A nanobody against an immunity protein 63 domain

The site on this target, an immunity protein 63 domain-containing protein from Rosistilla oblonga, mixes acidic and basic side chains with histidines and a few nonpolar groups. A binder has to meet both kinds of charge at close quarters while paying for the water it strips from them. All structures and outcomes here are computed predictions of binding, and none comes from an experiment.

Target sequence: MVNVDRLARLKILATSLHEAMSRYDFSDSGLNLQHFPSECCHQACKLLTMFLFDHGFTEIEKCVGSRPDDPTGEHLWIIVEGFIVDITAYQFDDTLERAIVASDSSWHTQFHGRKKQFGKEQEPLGQFVSRMKIQYASFYEELKQEASRIATE

Starting nanobody: QVKLEESGGGSVQAGGSLRLSCAASGHTYDDYVMGWFRQVPGKEREGVARISWEDGDTWYADSVRDRFTISQDNAKNTVYLQMNSLKLEDTAIYYCTLRPRGTSFRSRRNFVWGQGTQVTVSS

Predicted complex (target, then binder):
Amino acid sequence: MVNVDRLARLKILATSLHEAMSRYDFSDSGLNLQHFPSECCHQACKLLTMFLFDHGFTEIEKCVGSRPDDPTGEHLWIIVEGFIVDITAYQFDDTLERAIVASDSSWHTQFHGRKKQFGKEQEPLGQFVSRMKIQYASFYEELKQEASRIATE
Amino acid sequence: QVKLEESGGGSVQAGGSLRLSCAASGHTYDDYVMGWFRQVPGKEREGVARISWEDGDTWYADSVRDRFTISQDNAKNTVYLQMNSLKLEDTAIYYCTLRPRGTSFRSRRNFVWGQGTQVTVSS
């Protein structure tokens, strides 16, 4: 059963964060974000999680996907209240939406996905988010303000 | 720059064991994956095992599953590959790798590669 209001809110927030990240200058961040969405799906998952947590979404899991034909590689996305949220999938196929928010996704079925928690074993999500805000202090608040601005337009 | 210092290779009889080590130094990502690929002469490099730094998630090739174990020492920024029950077909050059977490499954452009360590298994 799909909560339409929650799905729409997730779509707005994920889209807004994607747009903010596409415009942001990460060159001084020390992270592999300068070529977003390429090669940064884990960092994107962390930023999505932080942003969504700040907007009241507390049921968030990491999904680590591998393919049978290249199991040494991986693609990561998040699951929020049962919805798939992925803002980097389009790096592989430019016909995909920039921000996927869906209760099911045929594109994601190509992966053998494993759900993982963020952070250390048994770490509550709020503690993980707090640690990441310290680690990303040089840019996150500015990025969040811009993403929030875009979300209210 | 990230640098990888590999050790632990050598020769062993079939059924024996070896332990590879790979220590990383230099700039590091906030999360990264370390592991090994191997190359048999005349064939493409193939993945052997890898471990993700932050959450300890592992993967093993089917050919080594249950015989090889990858582990990490967070304090030393080092990973180990314990290779048990070695077979003739495990003979290869083993390359340690490091990459940021979330590297594309279709591209290896951000991989850092070690110089390679010879492992030779004889009958």

Numbering is sequential along each chain, not by an antibody scheme. Every change is in the binder, and each variant is compared with the current lead, initially the starting nanobody.

D31->Y/D57->W ranks lower. Binder D31 in CDR1 hydrogen-bonds to target H42, and D57 in CDR2 forms salt bridges with target R114 and K116. With aromatics in their place, the variant cannot be docked with confidence. Lost charge and added bulk are both plausible causes, at either position.

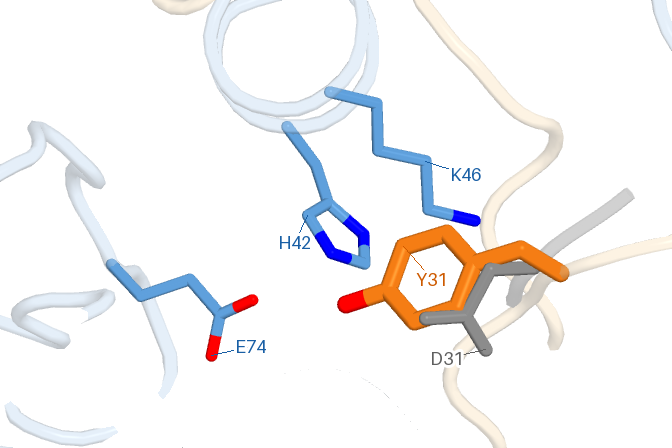
D31->Y laid onto the earlier design's pose near target H42, K46 and E74, with the old side chain gray, the new one orange and target residues blue. Each close-up shows one of several predicted models, with close polar atoms joined by dashes; the text follows the consensus of the predictions, so the two can differ.

D55->N also ranks below the starting design. This CDR2 aspartate pairs with target K62, and its amide counterpart leaves the binding pose uncertain. Asparagine is nearly the same shape, so the negative charge is probably what matters.

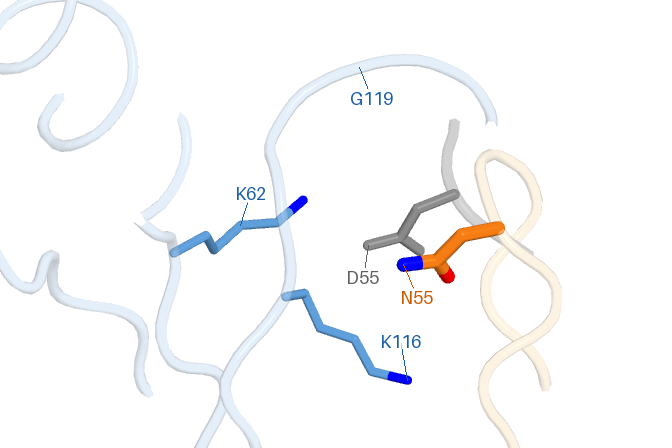
D55->N with target K62, K116 and G119.

With S52->R the ranking falls. Binder S52 in CDR2 only grazes target E74. Arginine could in principle pair with that glutamate, but no reliable pose emerges, perhaps because a long side chain does not fit.

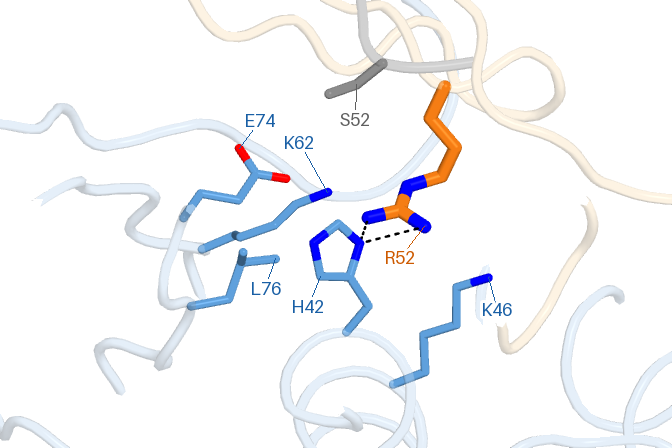
S52->R with target H42, K46, K62, E74 and L76.

S107->F ranks higher and becomes the current lead. The CDR3 serine makes only a glancing contact with target E39, whereas phenylalanine rests against target F92, and binder T103 now settles against E39. Nonpolar character probably suits this position better than a hydroxyl does.

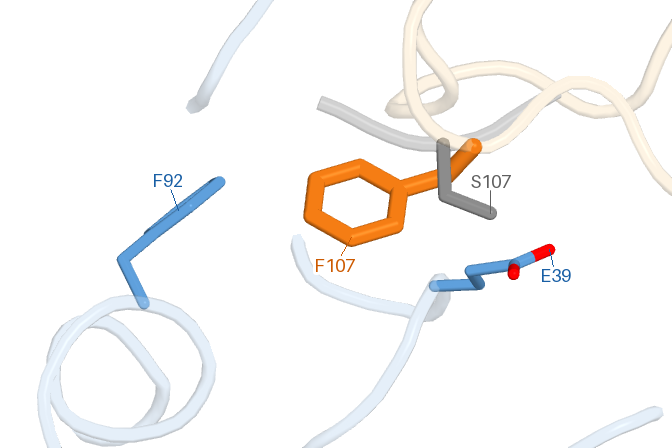
S107->F with target E39 and F92.

F107->L leaves the ranking about level. Leucine lies against target E39 instead of F92, which suggests that the ring-to-ring contact is dispensable. The lead keeps F107.

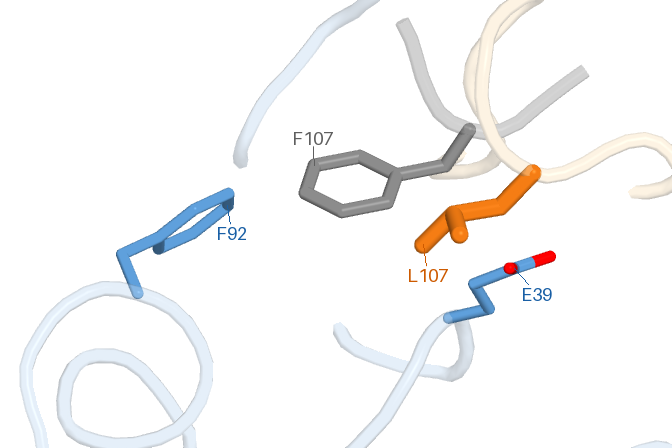
F107->L with target E39 and F92.

T103->S/F111->W ranks higher, and both CDR3 changes are carried forward. Serine stays against target E39 as threonine did, and tryptophan brushes E39 where binder F111 had no stable contact. Binder R50 no longer sits near the like-charged target R114, but binder E54 and D55 lose their salt bridges to target K46 and K62. These mixed shifts do not clearly explain the gain.

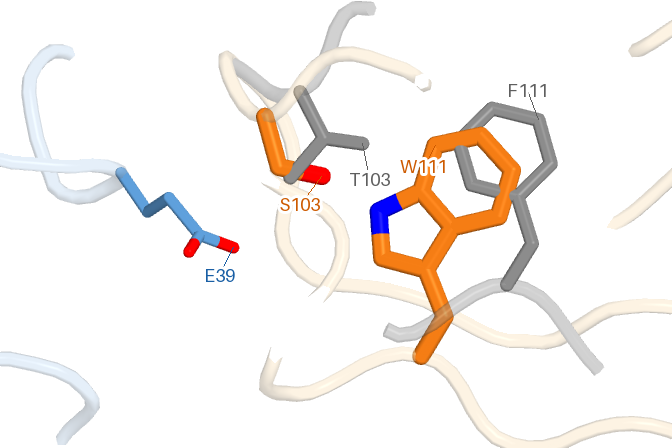
T103->S/F111->W with target E39.

H27->Y/G102->T ranks below the new lead. Position 27 in CDR1 makes no lasting contact either way. Binder G102 in CDR3 skims target C41, E74 and L76, while threonine leans on target E39 and binder S103 loses its contact there. The salt bridges from binder E54 and D55 return without rescuing the variant. A side chain at 102 may disturb the loop, though the change is not tested alone.

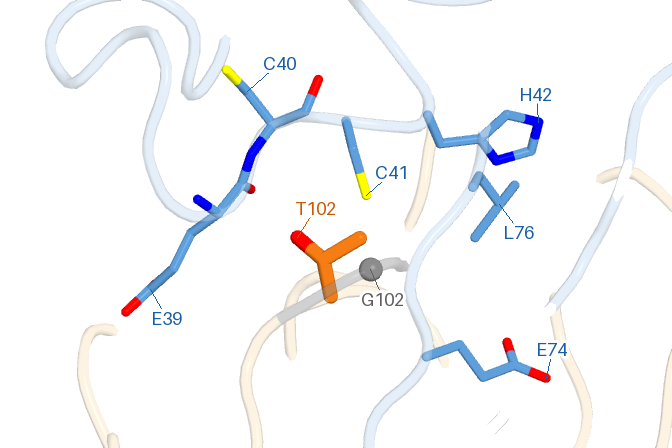
G102->T with target E39, C40, C41, H42, E74 and L76.

F105->L/N110->S moves higher and takes over as the current lead. Binder F105 by now only brushes target T72, and leucine is similarly loose beside target D70 and T72. Where N110 made faint contacts, serine hydrogen-bonds to target N32 and uses its backbone to bond to target E39. The shorter side chain may let CDR3 approach more closely, but the credit belongs to the pair.

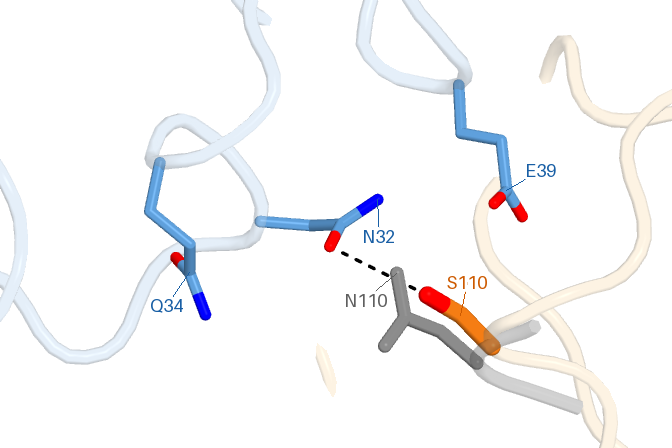
N110->S with target N32, Q34 and E39.

Y29->F/V33->T/S104->T/R106->L ranks higher, and the whole set is kept. In CDR1, position 29 gives up its contact with target N32, and T33 comes just within reach of target E74. In CDR3, T104 trades serine's hydrogen bond to target D70 for contact with target G73 and F92. L106 also lies against F92, replacing an arginine that sat near the like-charged target R67. Binder S103 gains a backbone-to-backbone hydrogen bond with E74, while binder R101 leaves target V64 and L76. Relieving repulsion and covering an aromatic ring are plausible benefits, although no change is isolated.

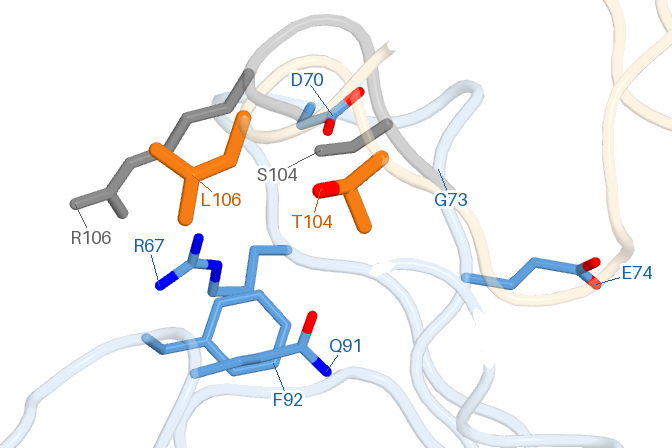
S104->T/R106->L with target R67, D70, G73, E74, Q91 and F92.

R50->Y ranks lower. This CDR2 arginine forms a salt bridge with target E74 and hydrogen-bonds to the backbone of target T72. Tyrosine touches both and hydrogen-bonds to E74, but loses the charge pairing and the backbone bond. Binder L106 also leaves target F92, where F107 takes its place. A neutral hydroxyl appears to be a poor substitute for arginine's positive charge and several donors.

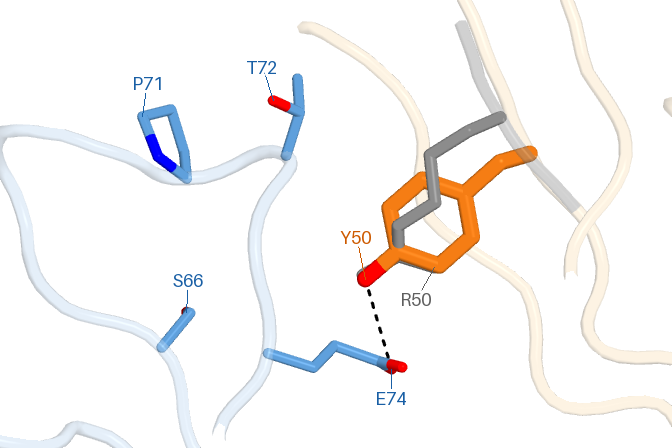
R50->Y with target S66, P71, T72 and E74.

W111->Y drops below the current lead too. Tryptophan's light contact with target E39 disappears, and binder F107 comes away from target S38. So little direct contact explains the result poorly; the larger ring may help support CDR3.

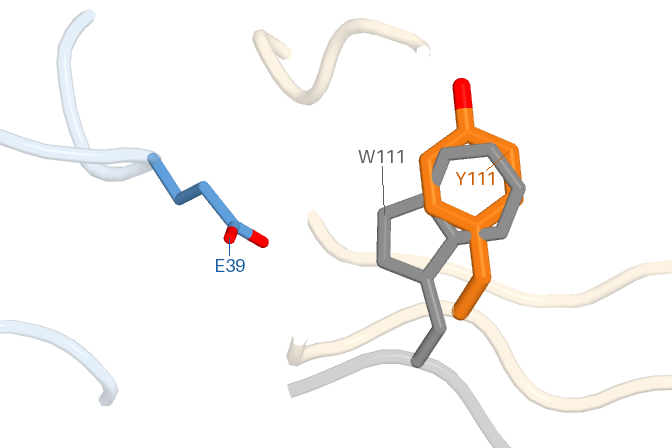
W111->Y with target E39.

L106->P/S110->Y ranks about the same and is not adopted. Proline covers target F92 as leucine does. Tyrosine gives up serine's hydrogen bonds to target E39, but lies against E39 and target N32 and hydrogen-bonds to target H35. Either both positions are tolerant or the effects cancel.

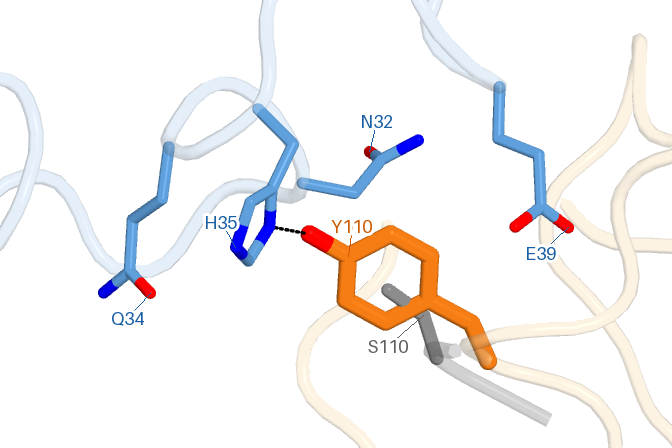
S110->Y with target N32, Q34, H35 and E39.

For S52->E/R109->K, the ranking is lower. In the current lead, binder S52 hydrogen-bonds to target E74, and glutamate instead puts a negative charge beside it. Binder R109 in CDR3 rests on target H35 and bonds through its backbone to target E39, while lysine holds neither contact. The backbone bonds of binder S103 to E74 and S110 to E39 also go. Either change could be responsible, though the arginine variant likewise suggests that 52 should stay small.

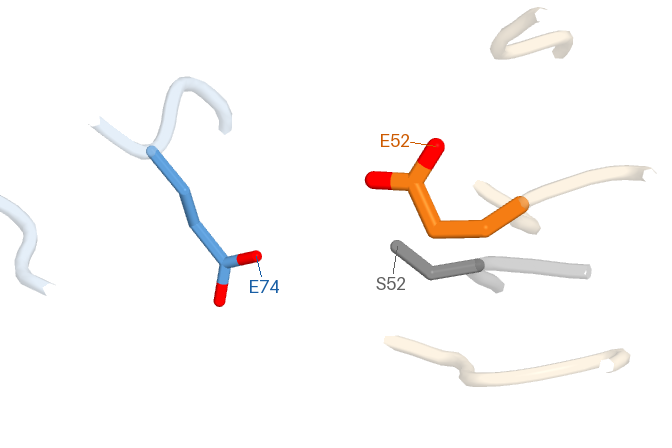
S52->E with target E74.

F107->A makes little difference to the ranking, and F107 stays. In this lead phenylalanine lies against target S38 and E39, and alanine keeps the E39 contact. Together with the leucine result, this implies that bulk adds little here.

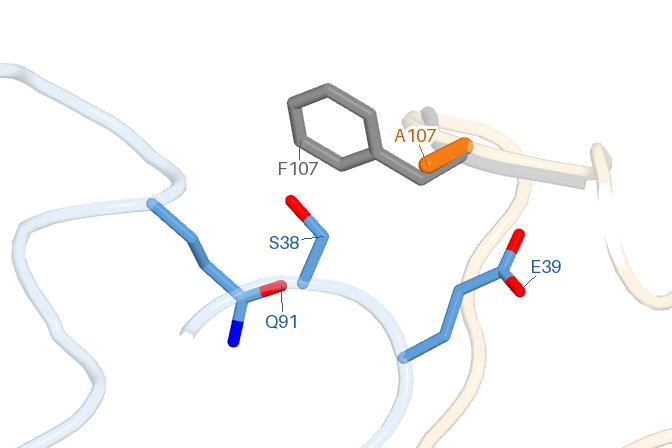
F107->A with target S38, E39 and Q91.

W59->Y/G102->R/L106->Q/F107->I ranks far lower. In the lead, binder W59 in CDR2 covers target P71 and T72, L106 covers target F92, F107 meets target S38 and E39, and G102 passes close to target C41, E74 and L76. The variant has no trustworthy pose from which to read new contacts. Crowding by arginine at 102 is a reasonable suspect, since 107 accepts other nonpolar residues, but the smaller ring at 59 or the polar group at 106 could also contribute.

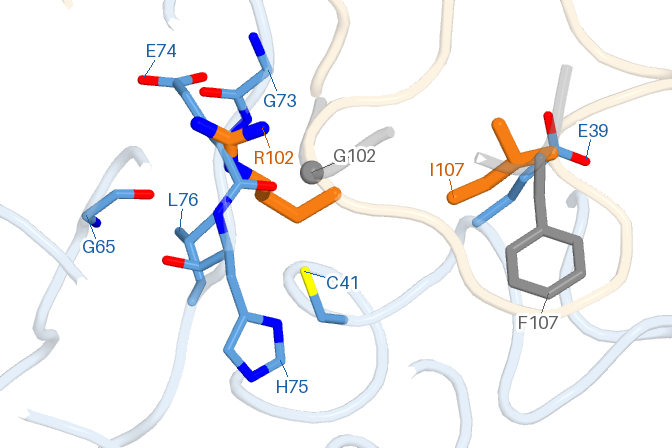
G102->R/F107->I laid onto the earlier design's pose, with target E39, C41, G65, G73, E74, H75 and L76.

D30->E/D31->E/T33->F/S103->T ranks lower. In CDR1, E30 keeps aspartate's contacts with target K46, Q135 and Y136, and E31 keeps target H42 while adding a salt bridge to K46. T103 retains the backbone bond to target E74 and adds contact with target E39. F33 presses against E74, and binder R50 loses its salt bridge to that residue. The ring may displace a charged partner, at a cost that the added contacts do not repay, although the changes cannot be separated.

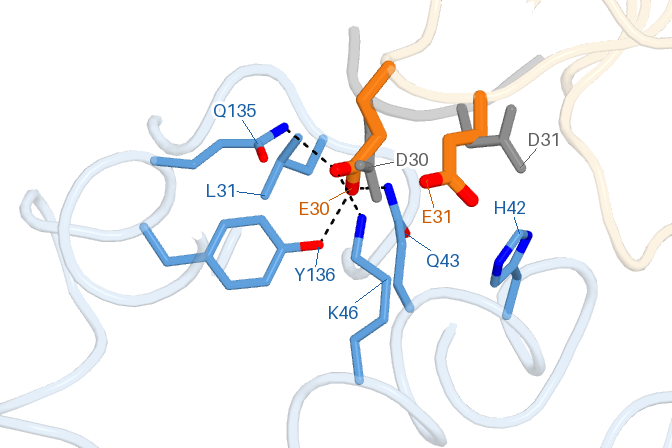
D30->E/D31->E with target L31, H42, Q43, K46, Q135 and Y136.

R101->Y ranks higher and becomes the current lead. The CDR3 arginine pairs with target E74 but sits near the positive target K62 and R114. Tyrosine keeps the contact with target H42 and lies against E74 and target L76. E74 gains a salt bridge from binder R99 and a hydrogen bond from binder T33. The likely benefit is that a neutral ring fills the space without repulsion while other residues satisfy the glutamate.

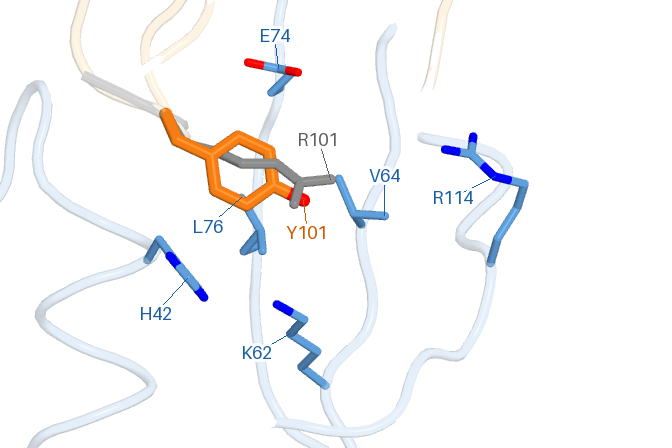
R101->Y with target H42, K62, V64, E74, L76 and R114.

This variant is the best overall, ranking far higher than the start with a confidently predicted interface. It carries Y29->F/V33->T/R101->Y/T103->S/S104->T/F105->L/R106->L/S107->F/N110->S/F111->W.

Final nanobody: QVKLEESGGGSVQAGGSLRLSCAASGHTFDDYTMGWFRQVPGKEREGVARISWEDGDTWYADSVRDRFTISQDNAKNTVYLQMNSLKLEDTAIYYCTLRPYGSTLLFRRSWVWGQGTQVTVSS

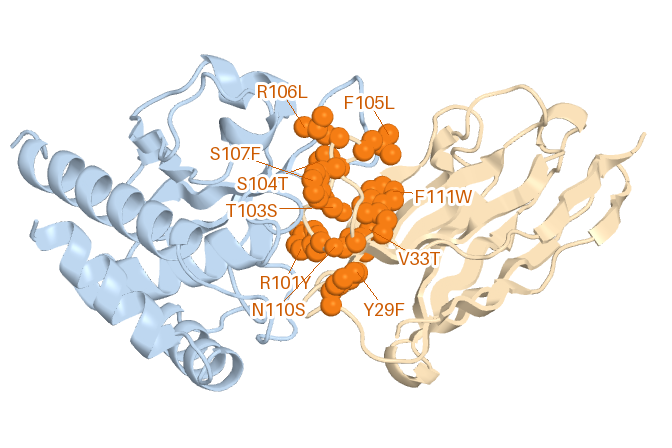
The whole final complex, with the target pale blue, the binder pale orange and side chains that differ from the start as orange spheres.

The predictions favor a binder that surrounds target E74 with suitable partners: arginines at 50 and 99, small hydroxyl residues at 33 and 52, and the backbone of 103. They favor acids toward the target's basic residues, with binder D30 and D31 at K46, E54 at K62, D55 at K116, and D57 at R114 and K116.

Between these charges, the modelled interface uses neutral surface: binder Y101 against target H42 and L76, W59 and framework F37 over the target's P71–T72 loop, and T104 and L106 on target F92. The backbones of binder R109 and S110 hold target E39. Tryptophan is preferred to tyrosine at 111, while 107 accepts nonpolar side chains of very different sizes.

The predictions argue against removing the charge at 50 or 55, placing a long side chain at 52, or leaving arginine at 101 beside the target's basic residues. With less certainty, because those changes come in groups, they also disfavor arginine at 106, a bulky ring at 33 and replacing glycine at 102.